Client: A lone histidine sits among the isoleucines, leucines and arginines of this helical site on biogenesis of lysosome-related organelles complex 1 subunit 7, from Poaceae. What should I know about it?

The target sequence is MGPSVMDGADLPSSSAAAGDRRPESAGHGSGAEDERAAYPPERCEALAAAIAGVLGGALREHEARAAATARSQDEVAAAIDRLNRELDRLLENAPSLVIMQHSARISTIRKRISALNMLLKSIQRRIDNIDRVISTGLTSDHSSPVQSQSLKPK

The starting 79-residue minibinder is NKELKKLIKELKEIEEDLVGKFEILDKAMKRVEKYIKDYDNEEVKEEAEDLLEELEIAKDELEELASEFKELVKQIKKD

A model of the two together, with the target as the first chain:
């Protein structure tokens, strides 16, 4: 259906009609004067390129930060701010040609993010449990009769 | 248009989520590596090593999600 649009050279706007994506083809409707046919392709391509640039850049920036250490939320926030500005510009200039035909893919990604979030929360709890064990001295390995606040390792 | 605004909002939310998850992952890995380095307790080291393995699984999933998201954006670009 929704031609994952993602055609090599075309930018059919809403072949999302039910539209599958498949024919990396030209498939422009001729004679369809529907709004689906069209916003001028040059603006659609520019908008899509801007979205792709912003989102790809943010992801790449995050990967670099994971490799570096002291990177901080400031860099993440800056990437988000750039994305927001680019998306706002697209909103001002674009027709609604990419709407909904991608809704199912977005929903699937959100579900997987939710599952990942649950995994990360589980991991966070186990890390916090290590903090608790360290604060009490140790589990039951050797010394540590009473929990004390400050702990002097051997 | 309203529908485009909604799509862009959802894309922004997904991107923020992905970036936030990478940040959480990075912080968790640093904490676990610190436990392995700073503590002599064998039980703590074993748990920390186990957590590093789980963190690698989470990292693989997150990288997959980022790749799927990039493909989605690429698809929208062709639209």
């Amino acid at each position: 259906m929704g031609p994952s649009v993602m055609d090599g050279a075309d930018l059919p706007s809403s072949s999302a009609a039910a539209g599958d994506r498949r024919p990396e083809s030209a498939g422009h409707g001729s004679g369809a004067e529907d709004e689906r046919a069209a916003y001028p392709p040059e603006r659609c391509e520019a908008l899509a390129a801007a979205i792709a640039g912003v989102l790809g850049g943010a992801l790449r920036e995050h990967e670099a930060r994971a490799a570096a250490t002291a990177r901080s939320q400031d860099e993440v926030a800056a990437a988000i701010d750039r994305l927001n500005r680019e998306l706002d510009r697209l909103l001002e200039n674009a027709p609604s040609l990419v709407i909904m035909q991608h809704s199912a893919r977005i929903s699937t990604i959100r579900k997987r993010i939710s599952a990942l979030n649950m995994l990360l929360k589980s991991i966070q709890r186990r890390i916090d449990n290590i903090d608790r064990v360290i604060s009490t001295g140790l589990t039951s390995d050797h010394s540590s009769p009473v929990q004390s606040q400050s702990l002097k390792p051997k | 248009n309203k529908e485009l605004k909604k799509l862009i909002k959802e894309l922004k939310e997904i991107e923020e989520d992905l970036v936030g998850k990478f940040e959480i992952l990075d912080k968790a890995m640093k904490r676990v590596e610190k436990y392995i380095k700073d503590y002599d307790n064998e039980e703590v080291k074993e748990e920390a090593e186990d957590l590093l393995e789980e963190l690698e699984i989470a990292k693989d999933e997150l990288e997959e999600l980022a790749s799927e998201f990039k493909e989605l954006v690429k698809q929208i670009k062709k639209d």

Consultant: Every structure and binding effect here is computed, not measured. That histidine is the target's H102. From there the binder's two helices follow a nonpolar stripe to the target's I134, with charged residues along its edges. All substitutions are in the binder, and each mutant is built on and compared with the template, the best design so far.

Client: How does K21I with A28F stack up against the starting design?

Consultant: Ahead in predicted binding, so it becomes the template. I21 gives up lysine's hydrogen bond to the target's N117, stays against N117 and L120, and adds L116. Where A28 only grazes the target's I127, F28 lies across L120, I123, Q124 and I127. Both plausibly cover more nonpolar surface, though neither can be credited alone.

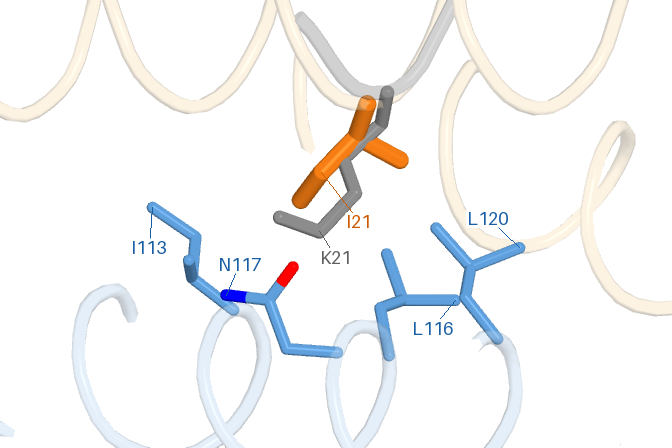
K21I beside the target's I113, L116, N117 and L120, with the old side chain gray, the new one orange and target residues blue. Dashes in these pictures mark polar contacts in a single prediction; a bond that most other predictions lack is treated as absent in the text.

Client: Is L51K with I76G a gain or a loss?

Consultant: A large predicted loss. In the template, L51 rests on the target's I123, R126 and I127, and I76 on its L87 and H102. The mutant cannot be placed reliably, so its contacts are unknown. Lysine may clash in charge with R126, while glycine removes a side chain and tends to weaken helices.

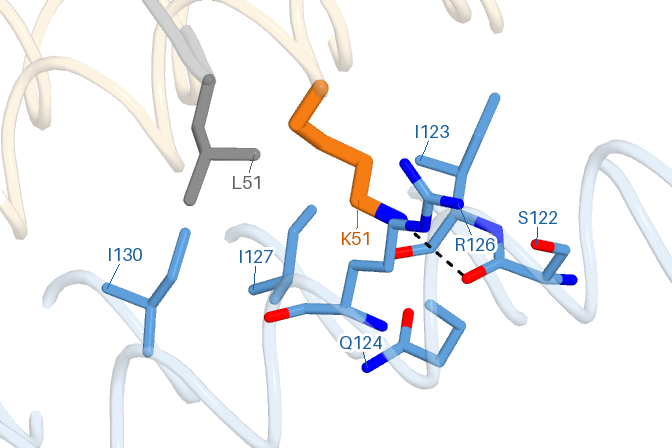
L51K with the target's I123, R126, I127 and I130.

Client: Is the E3N, L51W, D79W mutant predicted to be the better binder?

Consultant: No, predicted far worse, again without a dependable pose. The template's E3 and D79 hydrogen-bond to the target's S96 and H102, respectively. Those bonds may be lost, or tryptophan may be too bulky for L51's place beside the target's I123.

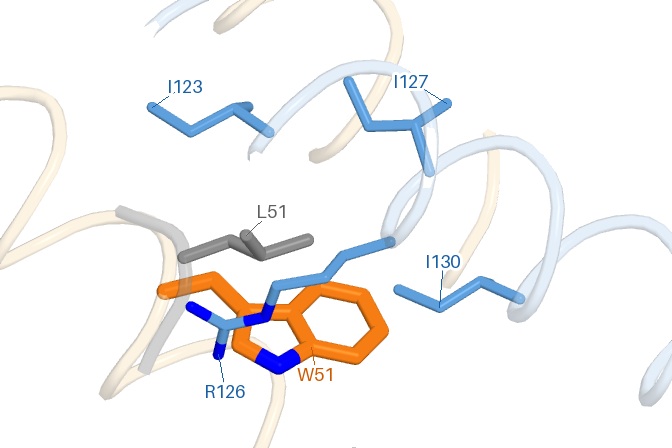
L51W laid onto the earlier pose, near the target's I123, R126 and I127.

Client: Would you expect L7M with V44I to loosen the binder's hold?

Consultant: No, the modelled hold tightens, and both are carried forward. M7 keeps leucine's contact with the target's I99 and also reaches I106. I44 settles against the target's V133 and I134, which valine only brushes. A little extra nonpolar reach seems to suit the ends of the stripe.

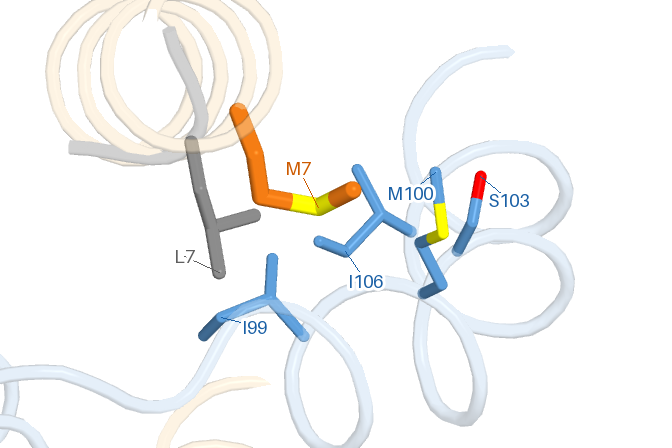
L7M near the target's I99 and I106, with the old binder laid onto the new pose.

Client: How does L65F with D79R compare with the template?

Consultant: Far behind in predicted binding. F65 adds the target's L116 to leucine's partners, R112 and I113, but R79 touches V98 and loses the hydrogen bond to H102. As the pose shifts, binder L4 and K5 leave the target's L91, and K12 leaves N84. These losses may outweigh the ring's extra contact.

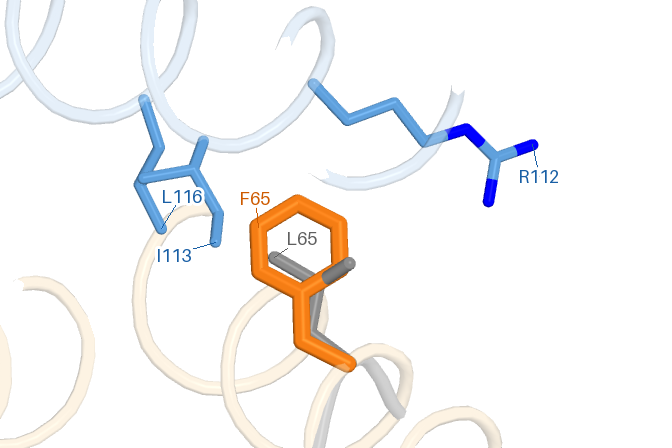
L65F near the target's R112, I113 and L116, with the old binder laid onto the new pose.

Client: Gain or loss for D17E with Q75A?

Consultant: A predicted gain, making this the template. Position 17 lies against the target's I113 before and after, and position 75 still only skims its H102 and R105. These contacts don't explain the result, though both new residues generally favor helices more than the old ones.

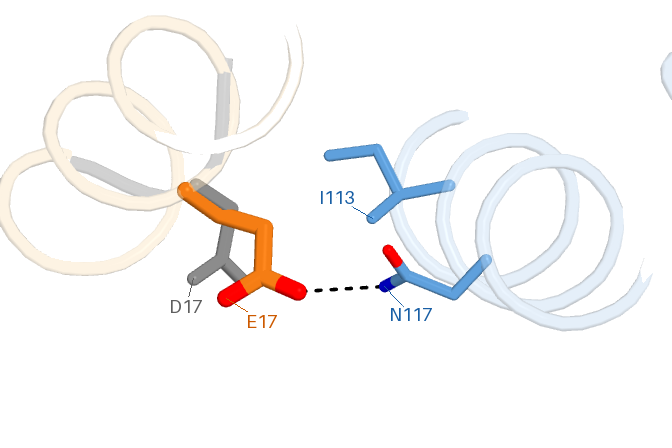
D17E near the target's I113 and N117, with the old binder laid onto the new pose.

Client: Does F22L with N41S make a better binder?

Consultant: No, predicted comparable, so the template stays. Neither residue at 22 touches the target consistently, and the loop's S41 loses only a faint contact with the target's H142. Little at the interface seems to depend on them.

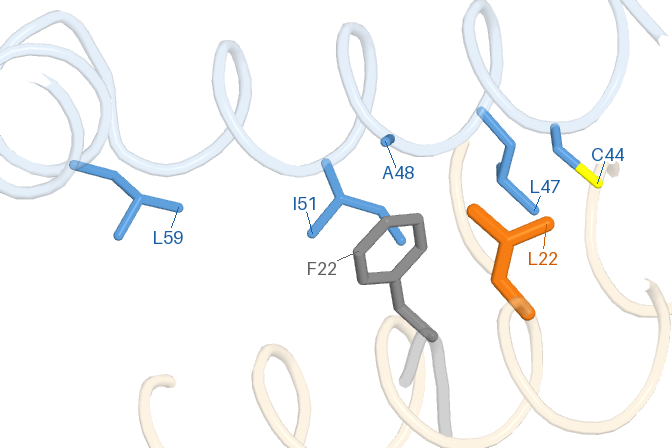
F22L with the target's L47, A48, I51 and L59.

Client: Would I14A with L55F loosen the hold?

Consultant: Yes, it is predicted to loosen greatly, and no trustworthy pose emerges. The template's I14 sits among the target's I109, R110 and I113, and its L55 meets I123. Alanine could leave a hollow, and phenylalanine could crowd a close fit.

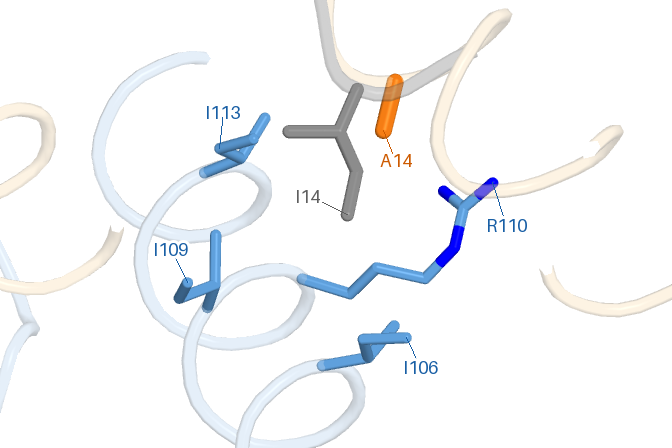
I14A laid onto the earlier pose, near the target's I109, R110 and I113.

Client: Where does I8F with E15S stand against the template?

Consultant: Roughly level in the predictions, and it is not kept. I8 leans on the target's L87 and L91, whereas F8 merely grazes the target's L55. S15 loses glutamate's light touch on the target's I80 and L83. These contacts outside the main stripe appear dispensable.

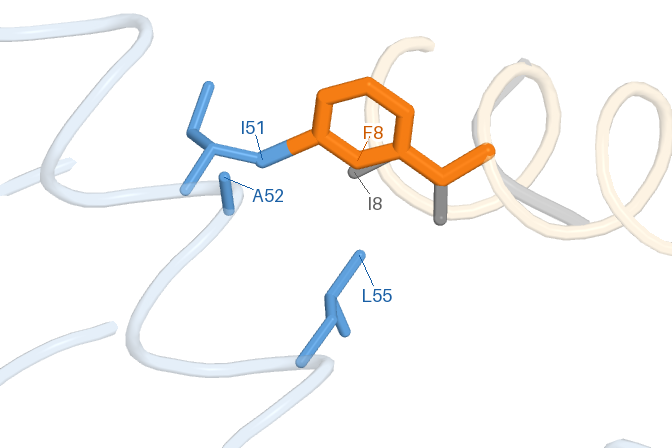
I8F near the target's I51, A52 and L55, with the old binder laid onto the new pose.

Client: Is I21T, E33P, A48E a gain or a loss?

Consultant: A predicted loss. T21 retains the target's L116 and L120 and hydrogen-bonds to N117, while P33 and E48 only brush its H62. Binder D50 even gains a salt bridge to the target's R126. The cost may come from proline disrupting the first helix, a less hydrophobic residue at 21, or a charge replacing A48 near the target's I130.

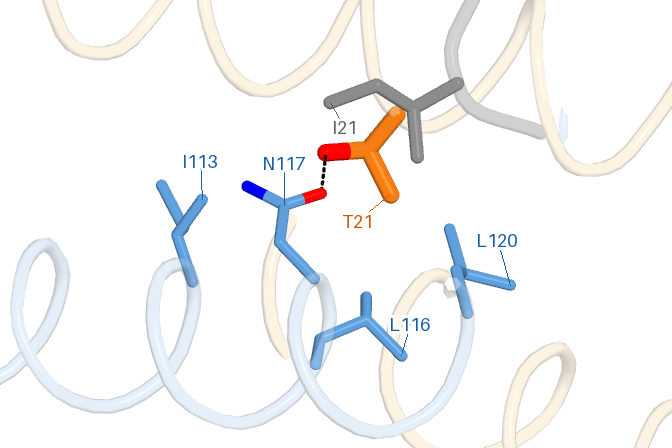
I21T with the target's L116, N117 and L120.

Client: Is E68M, F69V, D79S the better binder?

Consultant: Yes, predicted better, and it becomes the template. M68 and V69 both press against the target's I109, which their predecessors scarcely reach. S79 leaves the target's V98 but keeps the hydrogen bond to H102. Binder E3 gains contact with the target's I99, while E13 loses its salt bridge to R110. Closer nonpolar cover of I109 may more than repay that loss.

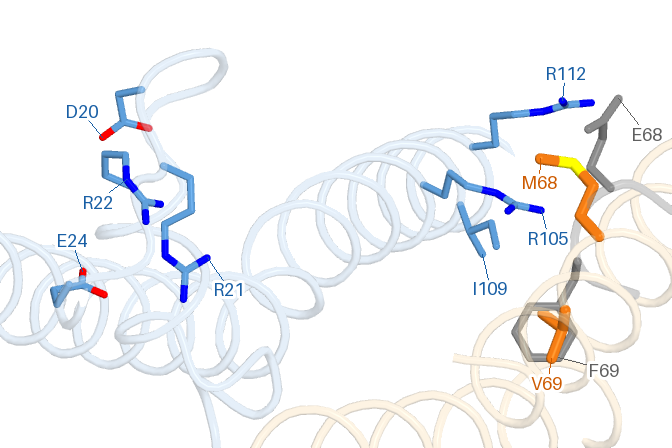
E68M and F69V with the target's R105, I109 and R112.

Client: Do you expect E17T, D40S, L72W to weaken the grip?

Consultant: Yes, sharply, in the prediction. W72 keeps the target's H102, R105 and I106, adds L90 and I109, and hydrogen-bonds to H102. But the binder sits differently, and position 17 trades the target's I113 and a hydrogen bond to N117 for L83. Position 40 has no lasting contact either way. Tryptophan may win its contacts by displacing the binder.

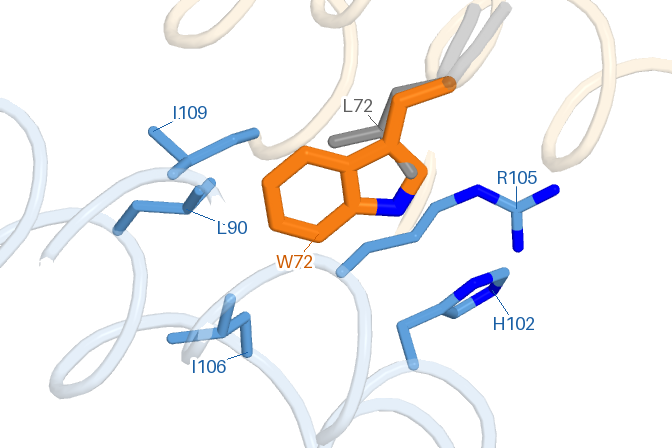
L72W near the target's H102, R105, I106 and I109, with the old binder laid onto the new pose.

Client: How does E3K with L18E stack up?

Consultant: Behind the template in predicted binding. K3 slips off the target's I99 and hardly reaches M100. E18 still meets the target's I113, but puts a charge where leucine offers a hydrocarbon surface, probably a poorer match.

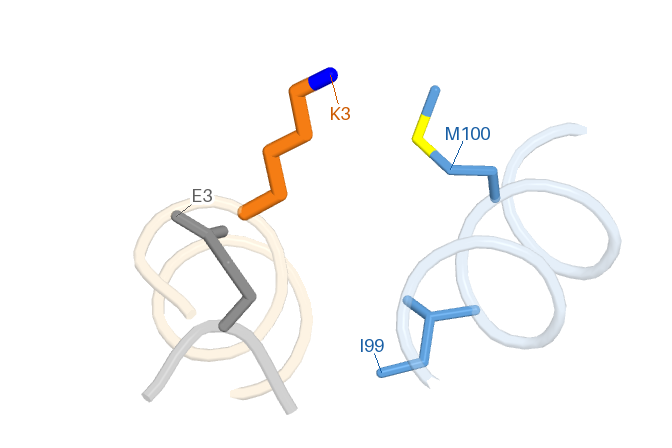
E3K with the target's I99 and M100.

Client: Gain or loss for R31K with D50E?

Consultant: Seemingly neither; it is a predicted wash, and the template stays. Like arginine, K31 lies on the target's I127 and pairs with D131. E50 turns a slight contact with the target's R126 into a salt bridge, and binder Y35 gains a hydrogen bond to the backbone of I127. Competition from water may leave such bonds little net value.

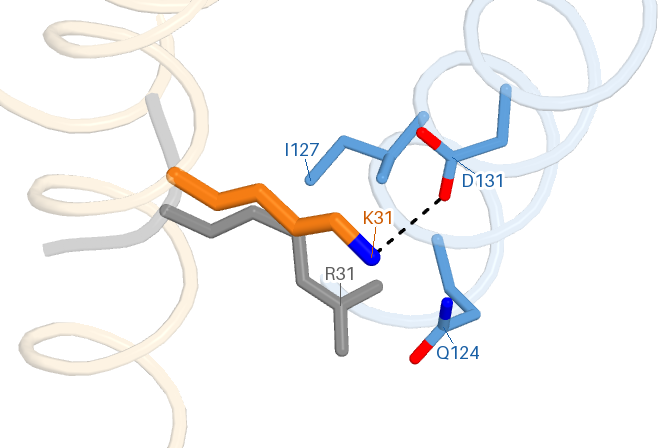
R31K with the target's Q124, I127 and D131.

Client: Is F28A with L55V predicted to bind better?

Consultant: No, predicted far worse, and the binder adopts another pose. A28 gives up the ring's spread over the target's L120, I123 and Q124, and just grazes I127. The shorter V55 still meets the target's I123. Losing the ring is a likely cause, though valine may contribute.

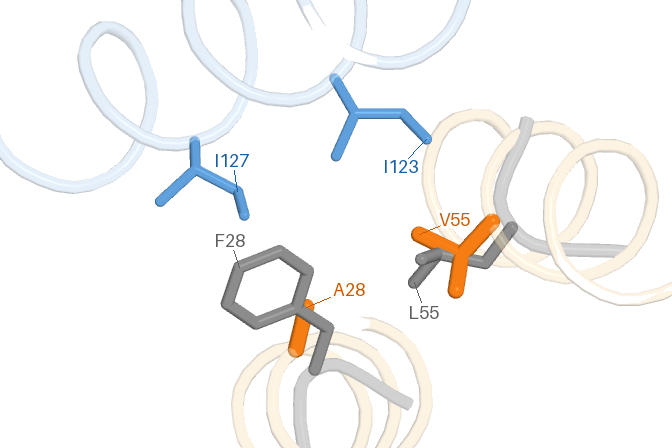
F28A and L55V near the target's I123 and I127, with the old binder laid onto the new pose.

Client: Would L18K, L51E, A75Q loosen the hold?

Consultant: Yes, the computed hold is far looser, in a changed pose. K18 abandons the target's I113 and only brushes its V54. E51 forms a salt bridge with the target's R126 and touches I127, but leaves I123. Q75, like alanine, skims the target's H102 and R105. The salt bridge apparently cannot make up for charging two nonpolar positions.

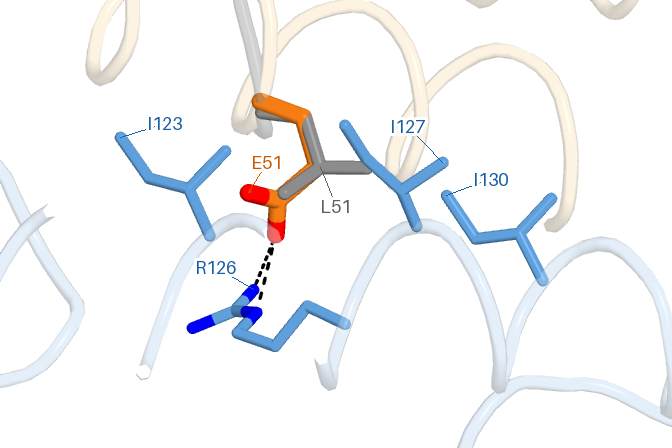
L51E near the target's I123, R126 and I127, with the old binder laid onto the new pose.

Client: Which design is best overall?

Consultant: The template carrying L7M, D17E, K21I, A28F, V44I, E68M, F69V, Q75A and D79S. It is predicted to bind far better than the start, with a confidently modelled interface.

Its sequence is NKELKKMIKELKEIEEELVGIFEILDKFMKRVEKYIKDYDNEEIKEEAEDLLEELEIAKDELEELASMVKELVKAIKKS

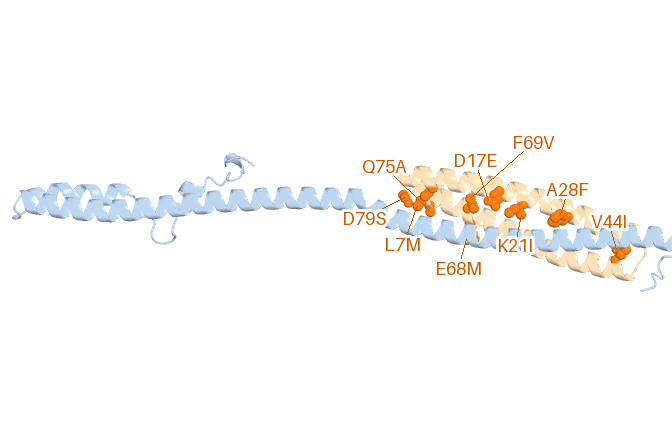
The final complex, with the target pale blue, the binder pale orange and side chains that differ from the start as orange spheres.

Client: What does this target want from a binder?

Consultant: The predictions favor continuous nonpolar cover of its stripe, although substitutions came in groups, so individual roles are inferred. Binder M7 covers the target's I99 and I106; I14, M68 and V69 surround I109; L18 meets I113; and I21 covers L116 and L120. The binder's aromatic F28 and leucines at 51 and 55 enclose the target's I123, while Y35 and I44 reach I134.

At the edges, the favored design sets glutamates against the target's R110, R112 and R126, a positive residue at 31 against D131, and L72 and a small hydrogen-bonding residue at 79 beside H102. The predictions argue against charges at binder positions 18 and 51, shrinking 14 or 28, large aromatics at 51, 55, 65 or 72, and proline or glycine within the helices.